# Minibinder variants against Arabidopsis makorin

The target is the E3 ubiquitin-protein ligase makorin (MKRN) from Arabidopsis thaliana.

Target sequence: MSDRILCKFFVHGSCLKGENCEFSHDSKDPPNNVCTFYQKRICLYGSRCRYDHVRAASNLPLSSDSESLDRSISTTPSRHLQQQGDNNDGDKSSNVYCIHPREYPICSFAAAGDCPRGNQCPHMHGDLCNTCGKKCLHPFRPEEREEHTKECEKKQKHIEALKQSQDIECSVCLDRILSKATPGERKFGLLTECDHPFCIQCIRNWRSSAPVSGMDVNSTLRACPICRKLSYFVVPSVVWYSSPEEKKEIIDIYKAKLRSIDCKHFNFGNGNCPFGASCFYKHAYSDGHLEEVVLRHLGSQEGETVITDSIRLSEFLGGLQIF

Starting binder sequence: SKVKIVVTVEGDPEELKRIAFSLRILARKLNLKVEVTIETDGTTITVKVEGSPVEVEWFNMILEFLAKQYGAQVTVVEIES

Backbone model:
Amino acid sequence: MSDRILCKFFVHGSCLKGENCEFSHDSKDPPNNVCTFYQKRICLYGSRCRYDHVRAASNLPLSSDSESLDRSISTTPSRHLQQQGDNNDGDKSSNVYCIHPREYPICSFAAAGDCPRGNQCPHMHGDLCNTCGKKCLHPFRPEEREEHTKECEKKQKHIEALKQSQDIECSVCLDRILSKATPGERKFGLLTECDHPFCIQCIRNWRSSAPVSGMDVNSTLRACPICRKLSYFVVPSVVWYSSPEEKKEIIDIYKAKLRSIDCKHFNFGNGNCPFGASCFYKHAYSDGHLEEVVLRHLGSQEGETVITDSIRLSEFLGGLQIF
Amino acid sequence: SKVKIVVTVEGDPEELKRIAFSLRILARKLNLKVEVTIETDGTTITVKVEGSPVEVEWFNMILEFLAKQYGAQVTVVEIES
Repeated sequence: MSDRILCKFFVHGSCLKGENCEFSHDSKDPPNNVCTFYQKRICLYGSRCRYDHVRAASNLPLSSDSESLDRSISTTPSRHLQQQGDNNDGDKSSNVYCIHPREYPICSFAAAGDCPRGNQCPHMHGDLCNTCGKKCLHPFRPEEREEHTKECEKKQKHIEALKQSQDIECSVCLDRILSKATPGERKFGLLTECDHPFCIQCIRNWRSSAPVSGMDVNSTLRACPICRKLSYFVVPSVVWYSSPEEKKEIIDIYKAKLRSIDCKHFNFGNGNCPFGASCFYKHAYSDGHLEEVVLRHLGSQEGETVITDSIRLSEFLGGLQIF
Repeated sequence: SKVKIVVTVEGDPEELKRIAFSLRILARKLNLKVEVTIETDGTTITVKVEGSPVEVEWFNMILEFLAKQYGAQVTVVEIES
């Protein structure tokens, strides 16, 4: 029983592969069927496609003038499939098989930064990523483009943050924080309620100092040495921030790290954690199941209600350990 | 009302130079009237602070914190209110 599909170009007298054609030249075989890329509006071959361009009867909420397949081909970086310098009129031959654009690979040398064959490369070059400067964006795989763009921007944002952080000095010891000798010393200690920079060691030492005179220890030691705003949390970071949004990201990442660590005060159910359900550390019993979370009123400084976040553990540890 | 304190800090001359520099920078950040003098023997600095009681006490806490970090001894010599 034949499972061959009739060659569309053979039927119209334009197939140049002859006996080497992967499709049937027997008119009794079923015709080549619907192009799934056209139905998804991503086929770029237009009239040269070996599959039929048929709209699905129920797929088009808008009538459309979607000969955009030809536009998609013309937005391809002037690459015709396997036709170096030739026009795509009828008998051009090398285009007797429809390769859906999503399946066509891009040049790995161009994607890595530099193709030694330049404009003479026989492979499709990806679109330029404006962030990293590499031709690595596949024109017809939007998921891959979006994933690269997201990761590439994240990496560039981190590099820029490190660059902007290089000159920042601790408000207490006056050293450039990122120029300290060890990686453990090359960390900022962020305060949630102000933007004064400190190296992590200076701000931790400040918060653990004994009071000199009869001032209230808790409110005095948790106050910023410079502006006196109370910040119960000290958040370590290897980069400084340039916006409130970046600061929030740093804080949220730190909170997420704490939730992966077993709370020593909960002690697998054998102890009492003073933060209870609001603790940022993991409250797991010895068998691994988590403590039941009682729904609480969870307010933030921004008026947002969050069931899982009402009291920061670093605030509690600051009061107990930096005391 | 204003309070004035005079504090002496005794320690290693190189560390005192750093403490004095830090105190001058911090005084500007805190908008306080602070005078820092390195004494002729180089082993003592004299710090004069004037301001409200809260501001003066706050600065003194920072001063004692810095001195402790550099192993220097702090003595409050004079308090005027």

The structures and binding effects described here are computed, so they are plausible estimates rather than measurements.

## Helix 2 and the target's Asn205–Val212 stretch

The first variant is Asn60Tyr, in the binder's helix 2, where the asparagine only grazes target Val212. Predicted binding is unchanged, and the starting sequence remains the working design. The tyrosine cannot be placed reliably, so its contacts offer no explanation.

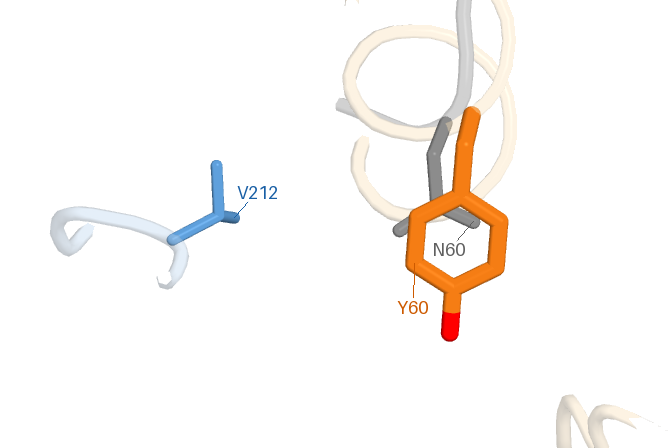
Asn60Tyr near target Val212, with the old side chain in gray, the new one in orange and the target in blue. Throughout, dashed lines are the polar contacts of just the one model drawn; a bond that most other predictions lack is treated as absent in the text.

Asn60His puts a smaller, more polar ring in place of the same asparagine beside target Val212. It is expected neither to help nor to hurt and is not kept. The histidine's placement is also uncertain.

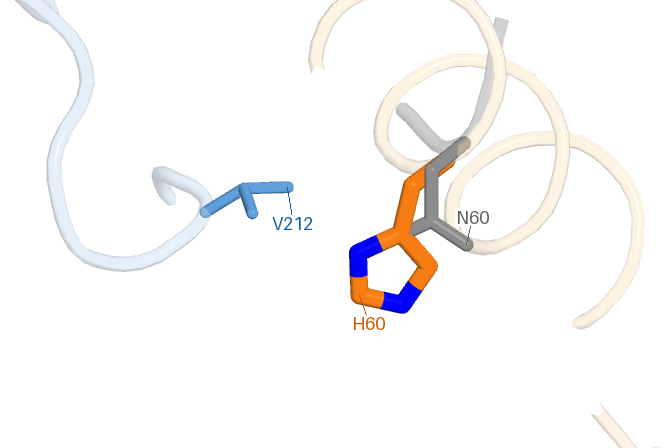
Asn60His beside target Val212.

Further along helix 2, Phe65Pro removes a ring that rests against target Val172, Asn205 and Trp206. Predicted binding stays about level, and Phe65 is retained. Proline still meets Asn205 and Trp206, but the binder shifts: its Ser22 and Leu26 engage the target's Val172–Leu174 loop, while its Phe21 and Ile62 lose their packing. These changes may offset one another, although proline usually strains a helix.

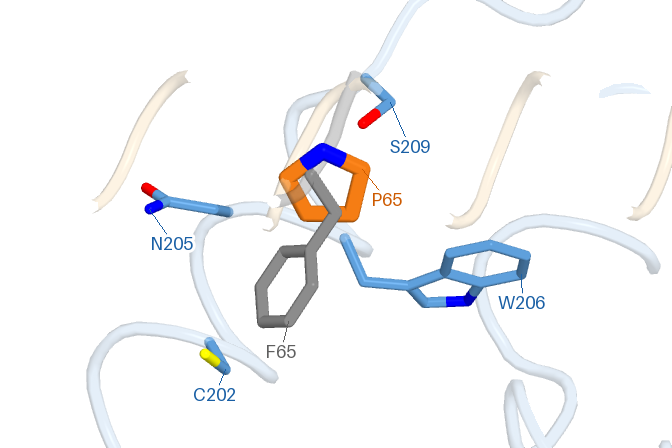
Phe65Pro with target Cys202, Asn205, Trp206 and Ser209, the old binder overlaid on the new pose.

Asn60Arg gives a long, positive side chain to the position that brushes target Val212. Predicted binding is improved, and Arg60 joins the working design. The arginine makes no consistent contact with the target, so direct contacts do not explain the gain. An effect of its charge or its preference for helices is possible.

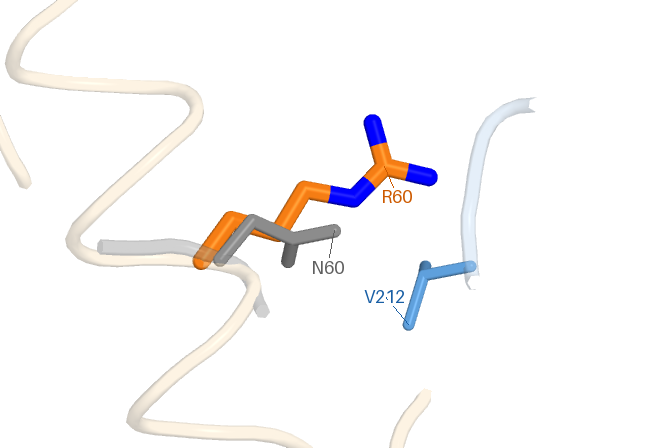
Asn60Arg beside target Val212.

## Both helices around target Val172 and Trp206

Leu26Gln+Ile62Leu changes both helices. Leu26, in helix 1, lightly contacts target Ser171 and Ile226, while Ile62, in helix 2, lies against target Trp206. The pair makes no appreciable difference to predicted binding and is set aside. Gln26 hydrogen-bonds to the target backbone at Ser171 and Val172, but Leu62 only skims Trp206 and Pro225. The new bonds may do little more than repay the cost of taking polar groups out of water.

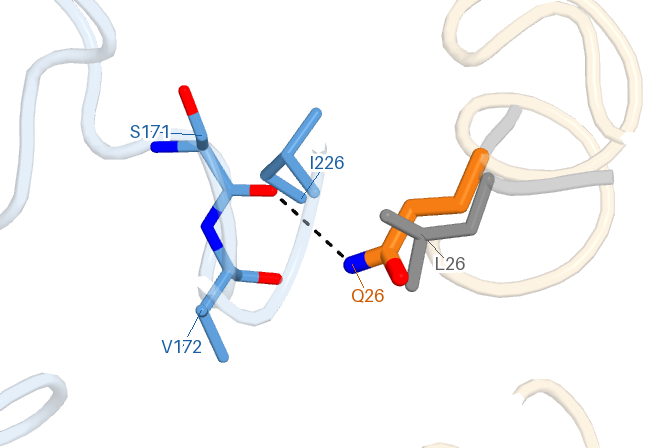
Leu26Gln with target Ser171, Val172 and Ile226, the old binder overlaid on the new pose.

Ile62Met replaces the branched side chain on target Trp206 with a flexible one. Predicted binding is unchanged, so Ile62 stays. Methionine reaches both Trp206 and Pro225, and binder Glu55 gains a salt bridge to target Arg228. However, binder Met61 loses contact with Trp206 and binder Leu30 with target Ile226, which suggests an even trade.

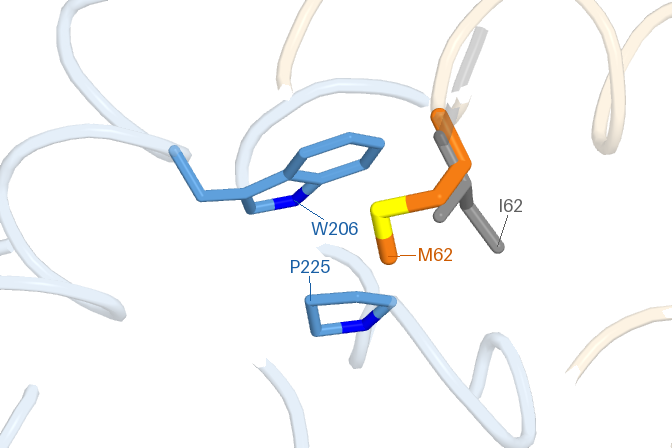
Ile62Met with target Trp206 and Pro225.

Glu64Ile+Gln69Ile makes two polar positions in helix 2 hydrophobic. Glu64 sits at the fringe of target Val212, and Gln69 hydrogen-bonds to target Asn205. No real effect on binding is expected, and neither mutation is carried forward. Ile64 remains marginal to Val212, while Ile69 gives up the hydrogen bond for glancing contact with target Val172 and Cys202. Neither isoleucine seems to bury enough surface to matter.

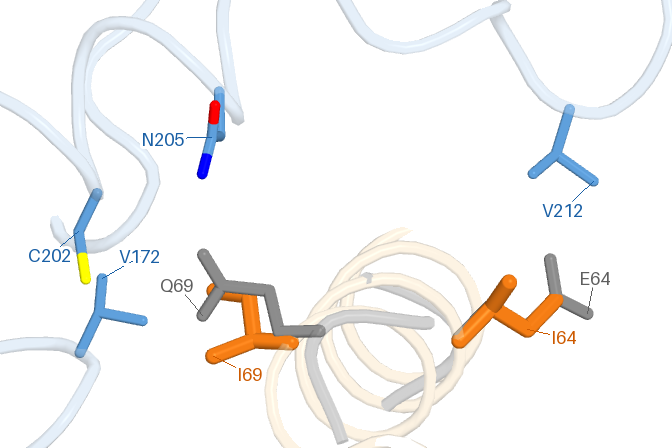
Glu64Ile+Gln69Ile with target Val172, Cys202, Asn205 and Val212.

In Phe21Arg+Ile62Leu, the residues replaced are a helix 1 phenylalanine on target Leu174 and the isoleucine on target Trp206. This combination is expected to help and becomes part of the working design. Arg21 keeps the contact with Leu174, and Leu62 settles against Trp206 and Pro225. Arginine may cover Leu174 with its hydrocarbon stem while its charge stays in water, and leucine may fit its site more closely. Neither mutation is tested alone, so the credit cannot be divided.

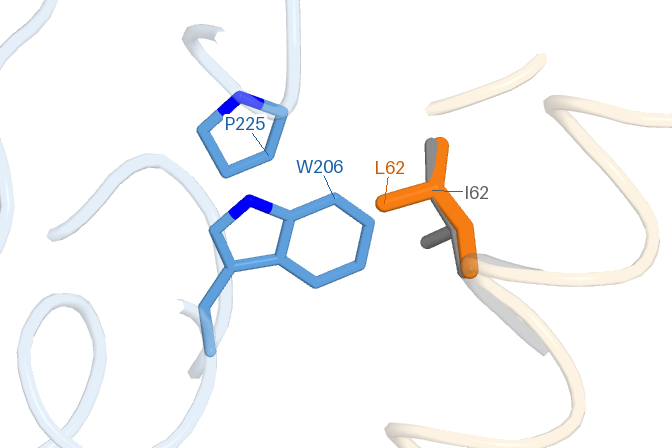
Ile62Leu with target Trp206 and Pro225.

## Helix 2 facing target Asp175 and Asn205

Phe65Met+Gln69Lys replaces the ring lying on target Val172, Asn205 and Trp206, along with the glutamine hydrogen-bonded to Asn205. Predicted binding is greatly improved, and the working design takes both mutations. Met65 lies along Cys202, Asn205 and Trp206 of the target helix. Lys69 rests on target Cys173 and forms a salt bridge with Asp175, despite the nearby positive charge of target Lys180. Binder Leu62 also trades target Pro225 for Val172, and binder Ser22 hydrogen-bonds to the backbone of Cys173. A pliable hydrophobic side chain and a new charge pair could both contribute.

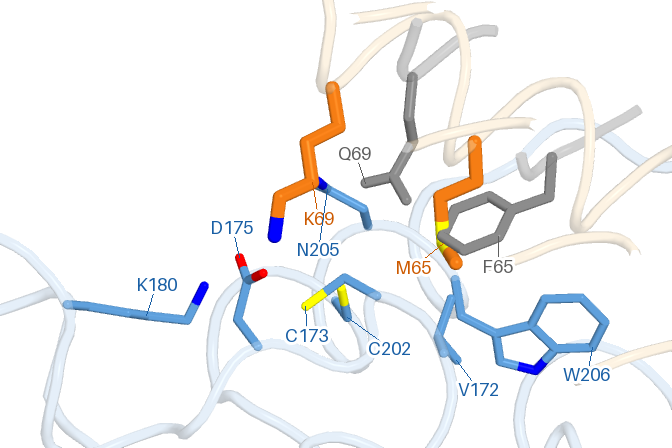
Phe65Met+Gln69Lys with target Val172, Cys173, Asp175, Lys180, Cys202, Asn205 and Trp206.

Met65Arg+Lys69Gln alters the same positions, where methionine contacts target Cys202, Asn205 and Trp206 and lysine contacts target Cys173 and Asp175. The pair is expected to hurt considerably and is dropped. Arg65 hydrogen-bonds to the target backbone at Trp206, Ser209 and Ala210, while Gln69 lies against target Gln201 with no salt bridge. Binder Leu62 and Leu66 both come away from target Val172. The added hydrogen bonds apparently cannot make up for the lost charge pair and hydrophobic packing.

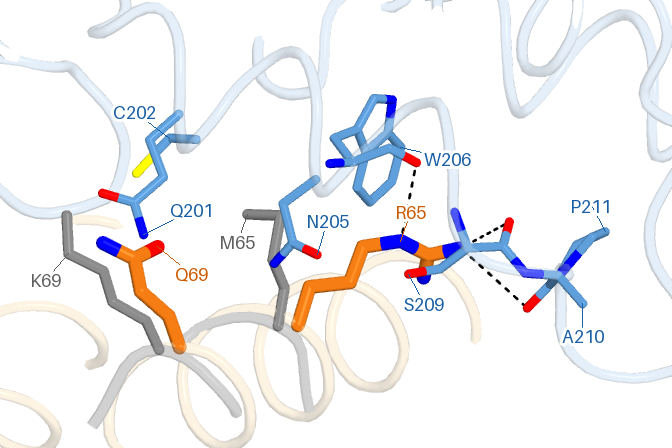
Met65Arg+Lys69Gln with target Gln201, Cys202, Asn205, Trp206, Ser209, Ala210 and Pro211.

## The surface around target Trp206, Pro225 and Ile226

Arg21Ile+Trp58Pro changes the arginine on target Leu174 and a tryptophan in helix 2. Trp58 sits among target Trp206, Thr220, Ala223, Pro225 and Arg228 and hydrogen-bonds to the Pro225 backbone. Predicted binding is sharply reduced, leaving the working design as it is. Ile21 has only faint contact with Leu174, as does Pro58 with Trp206. Emptying the tryptophan's site and putting proline in the helix are likely causes, though Ile21 may share the responsibility.

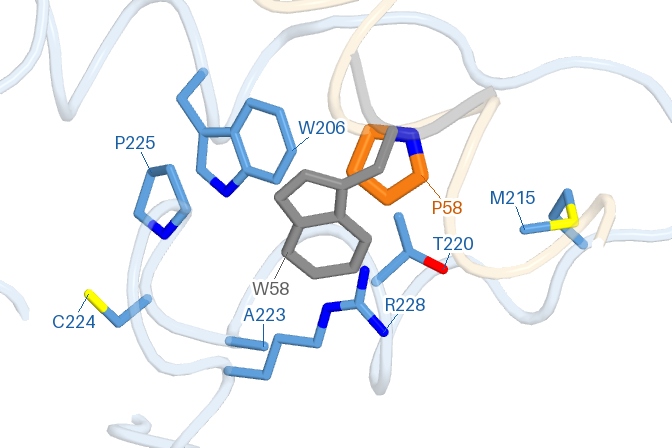
Trp58Pro with target Trp206, Met215, Thr220, Ala223, Cys224, Pro225 and Arg228.

Trp58Tyr+Lys69Gln puts a smaller aromatic in the tryptophan's site between target Trp206 and Pro225, and replaces the lysine paired with target Asp175. A large loss of binding is predicted, so neither mutation is kept. Tyr58 preserves much of the packing and hydrogen-bonds to the target backbone at Cys224 and Pro225, but misses Ala223. Gln69 makes only loose contacts. Both variants containing Lys69Gln fare poorly, which points to the salt bridge without separating its effect from that of the smaller ring.

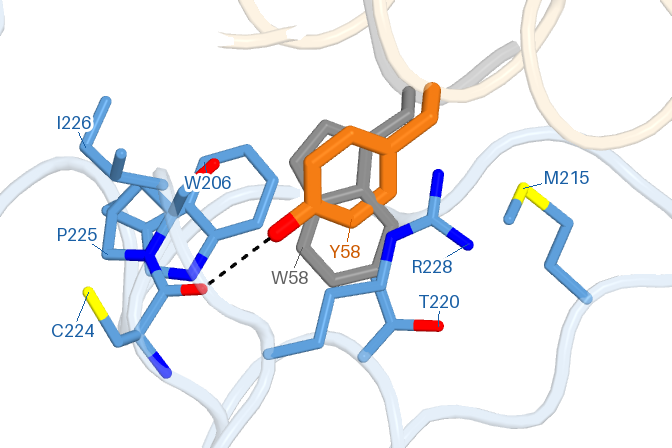
Trp58Tyr with target Trp206, Met215, Thr220, Cys224, Pro225, Ile226 and Arg228.

On helix 1, Leu26Ser+Leu30Tyr replaces neighboring leucines. Leu26 skirts target Ser171, Val172 and Ile226, and Leu30 leans on Ile226. Predicted binding is much reduced, and both leucines stay. Tyr30 still contacts Ile226 and adds a hydrogen bond to the Ser171 backbone, while Ser26 no longer reaches Ile226. Binder Ser22 loses its packing with target Leu174, and binder Leu62 with target Trp206. Making one side chain smaller and the other larger, and both more polar, may disturb how the helices sit.

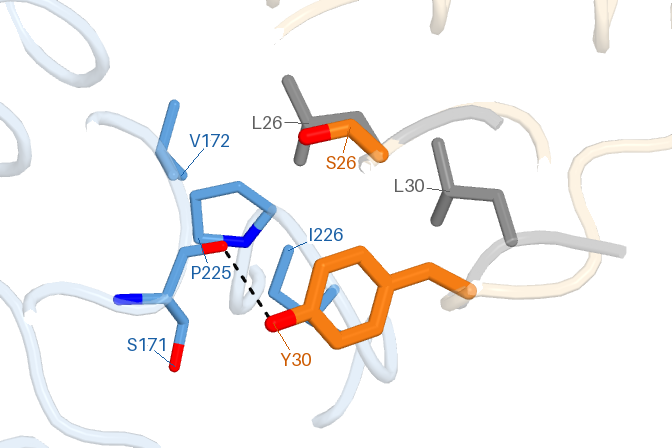
Leu26Ser+Leu30Tyr with target Ser171, Val172, Pro225 and Ile226.

Leu62Val shortens the helix 2 side chain that spans target Val172 and Trp206. This single mutation is expected to hurt badly and is not adopted. Valine keeps Trp206 but loses Val172. Isoleucine and methionine perform alike here in an earlier working design, so valine's short reach is a likelier cause than its branching alone.

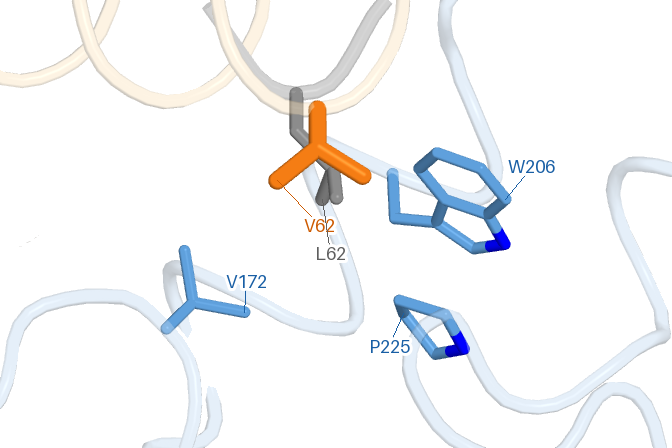
Leu62Val with target Val172, Trp206 and Pro225.

## The whole interface

The best design overall carries Phe21Arg+Asn60Arg+Ile62Leu+Phe65Met+Gln69Lys, and its predicted binding is greatly improved over the start.

Final binder sequence: SKVKIVVTVEGDPEELKRIARSLRILARKLNLKVEVTIETDGTTITVKVEGSPVEVEWFRMLLEMLAKKYGAQVTVVEIES

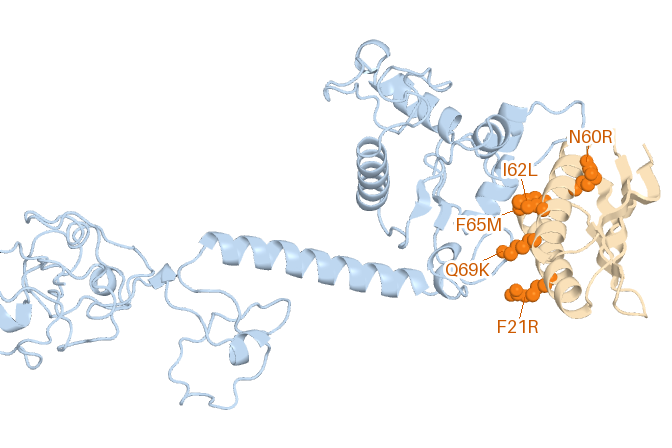
The final complex, with the target in pale blue, the binder in pale orange and side chains that differ from the start as orange spheres.

The predictions favor a hydrophobic face on helix 2 that surrounds target Trp206 with binder Trp58, Met61, Leu62 and Met65. Position 58 suits a large aromatic that can hydrogen-bond to the backbone of target Pro225, and position 62 needs enough length to reach target Val172. A flexible, nonpolar residue at 65 is favored together with a lysine at 69 that pairs with target Asp175. At the margins, binder Leu66 covers target Val172 and Cys173, and binder Glu57 hydrogen-bonds to the backbone of target Val212. Arginine is favored at 60 for reasons the contacts leave open.

On helix 1, the favored arrangement puts Arg21 and Ile25 over target Leu174, Lys29 and Leu30 against target Ile226, and the small, polar Ser22 at the backbone of target Cys173.

The predictions argue most directly against shortening Leu62. From paired mutations, they also caution against replacing Trp58, removing the charge at 69, placing arginine at 65, or exchanging Leu26 and Leu30 for serine and tyrosine. Extra hydrogen bonds to this target's backbone are not expected to help when they come at the cost of hydrophobic packing or the Asp175 salt bridge.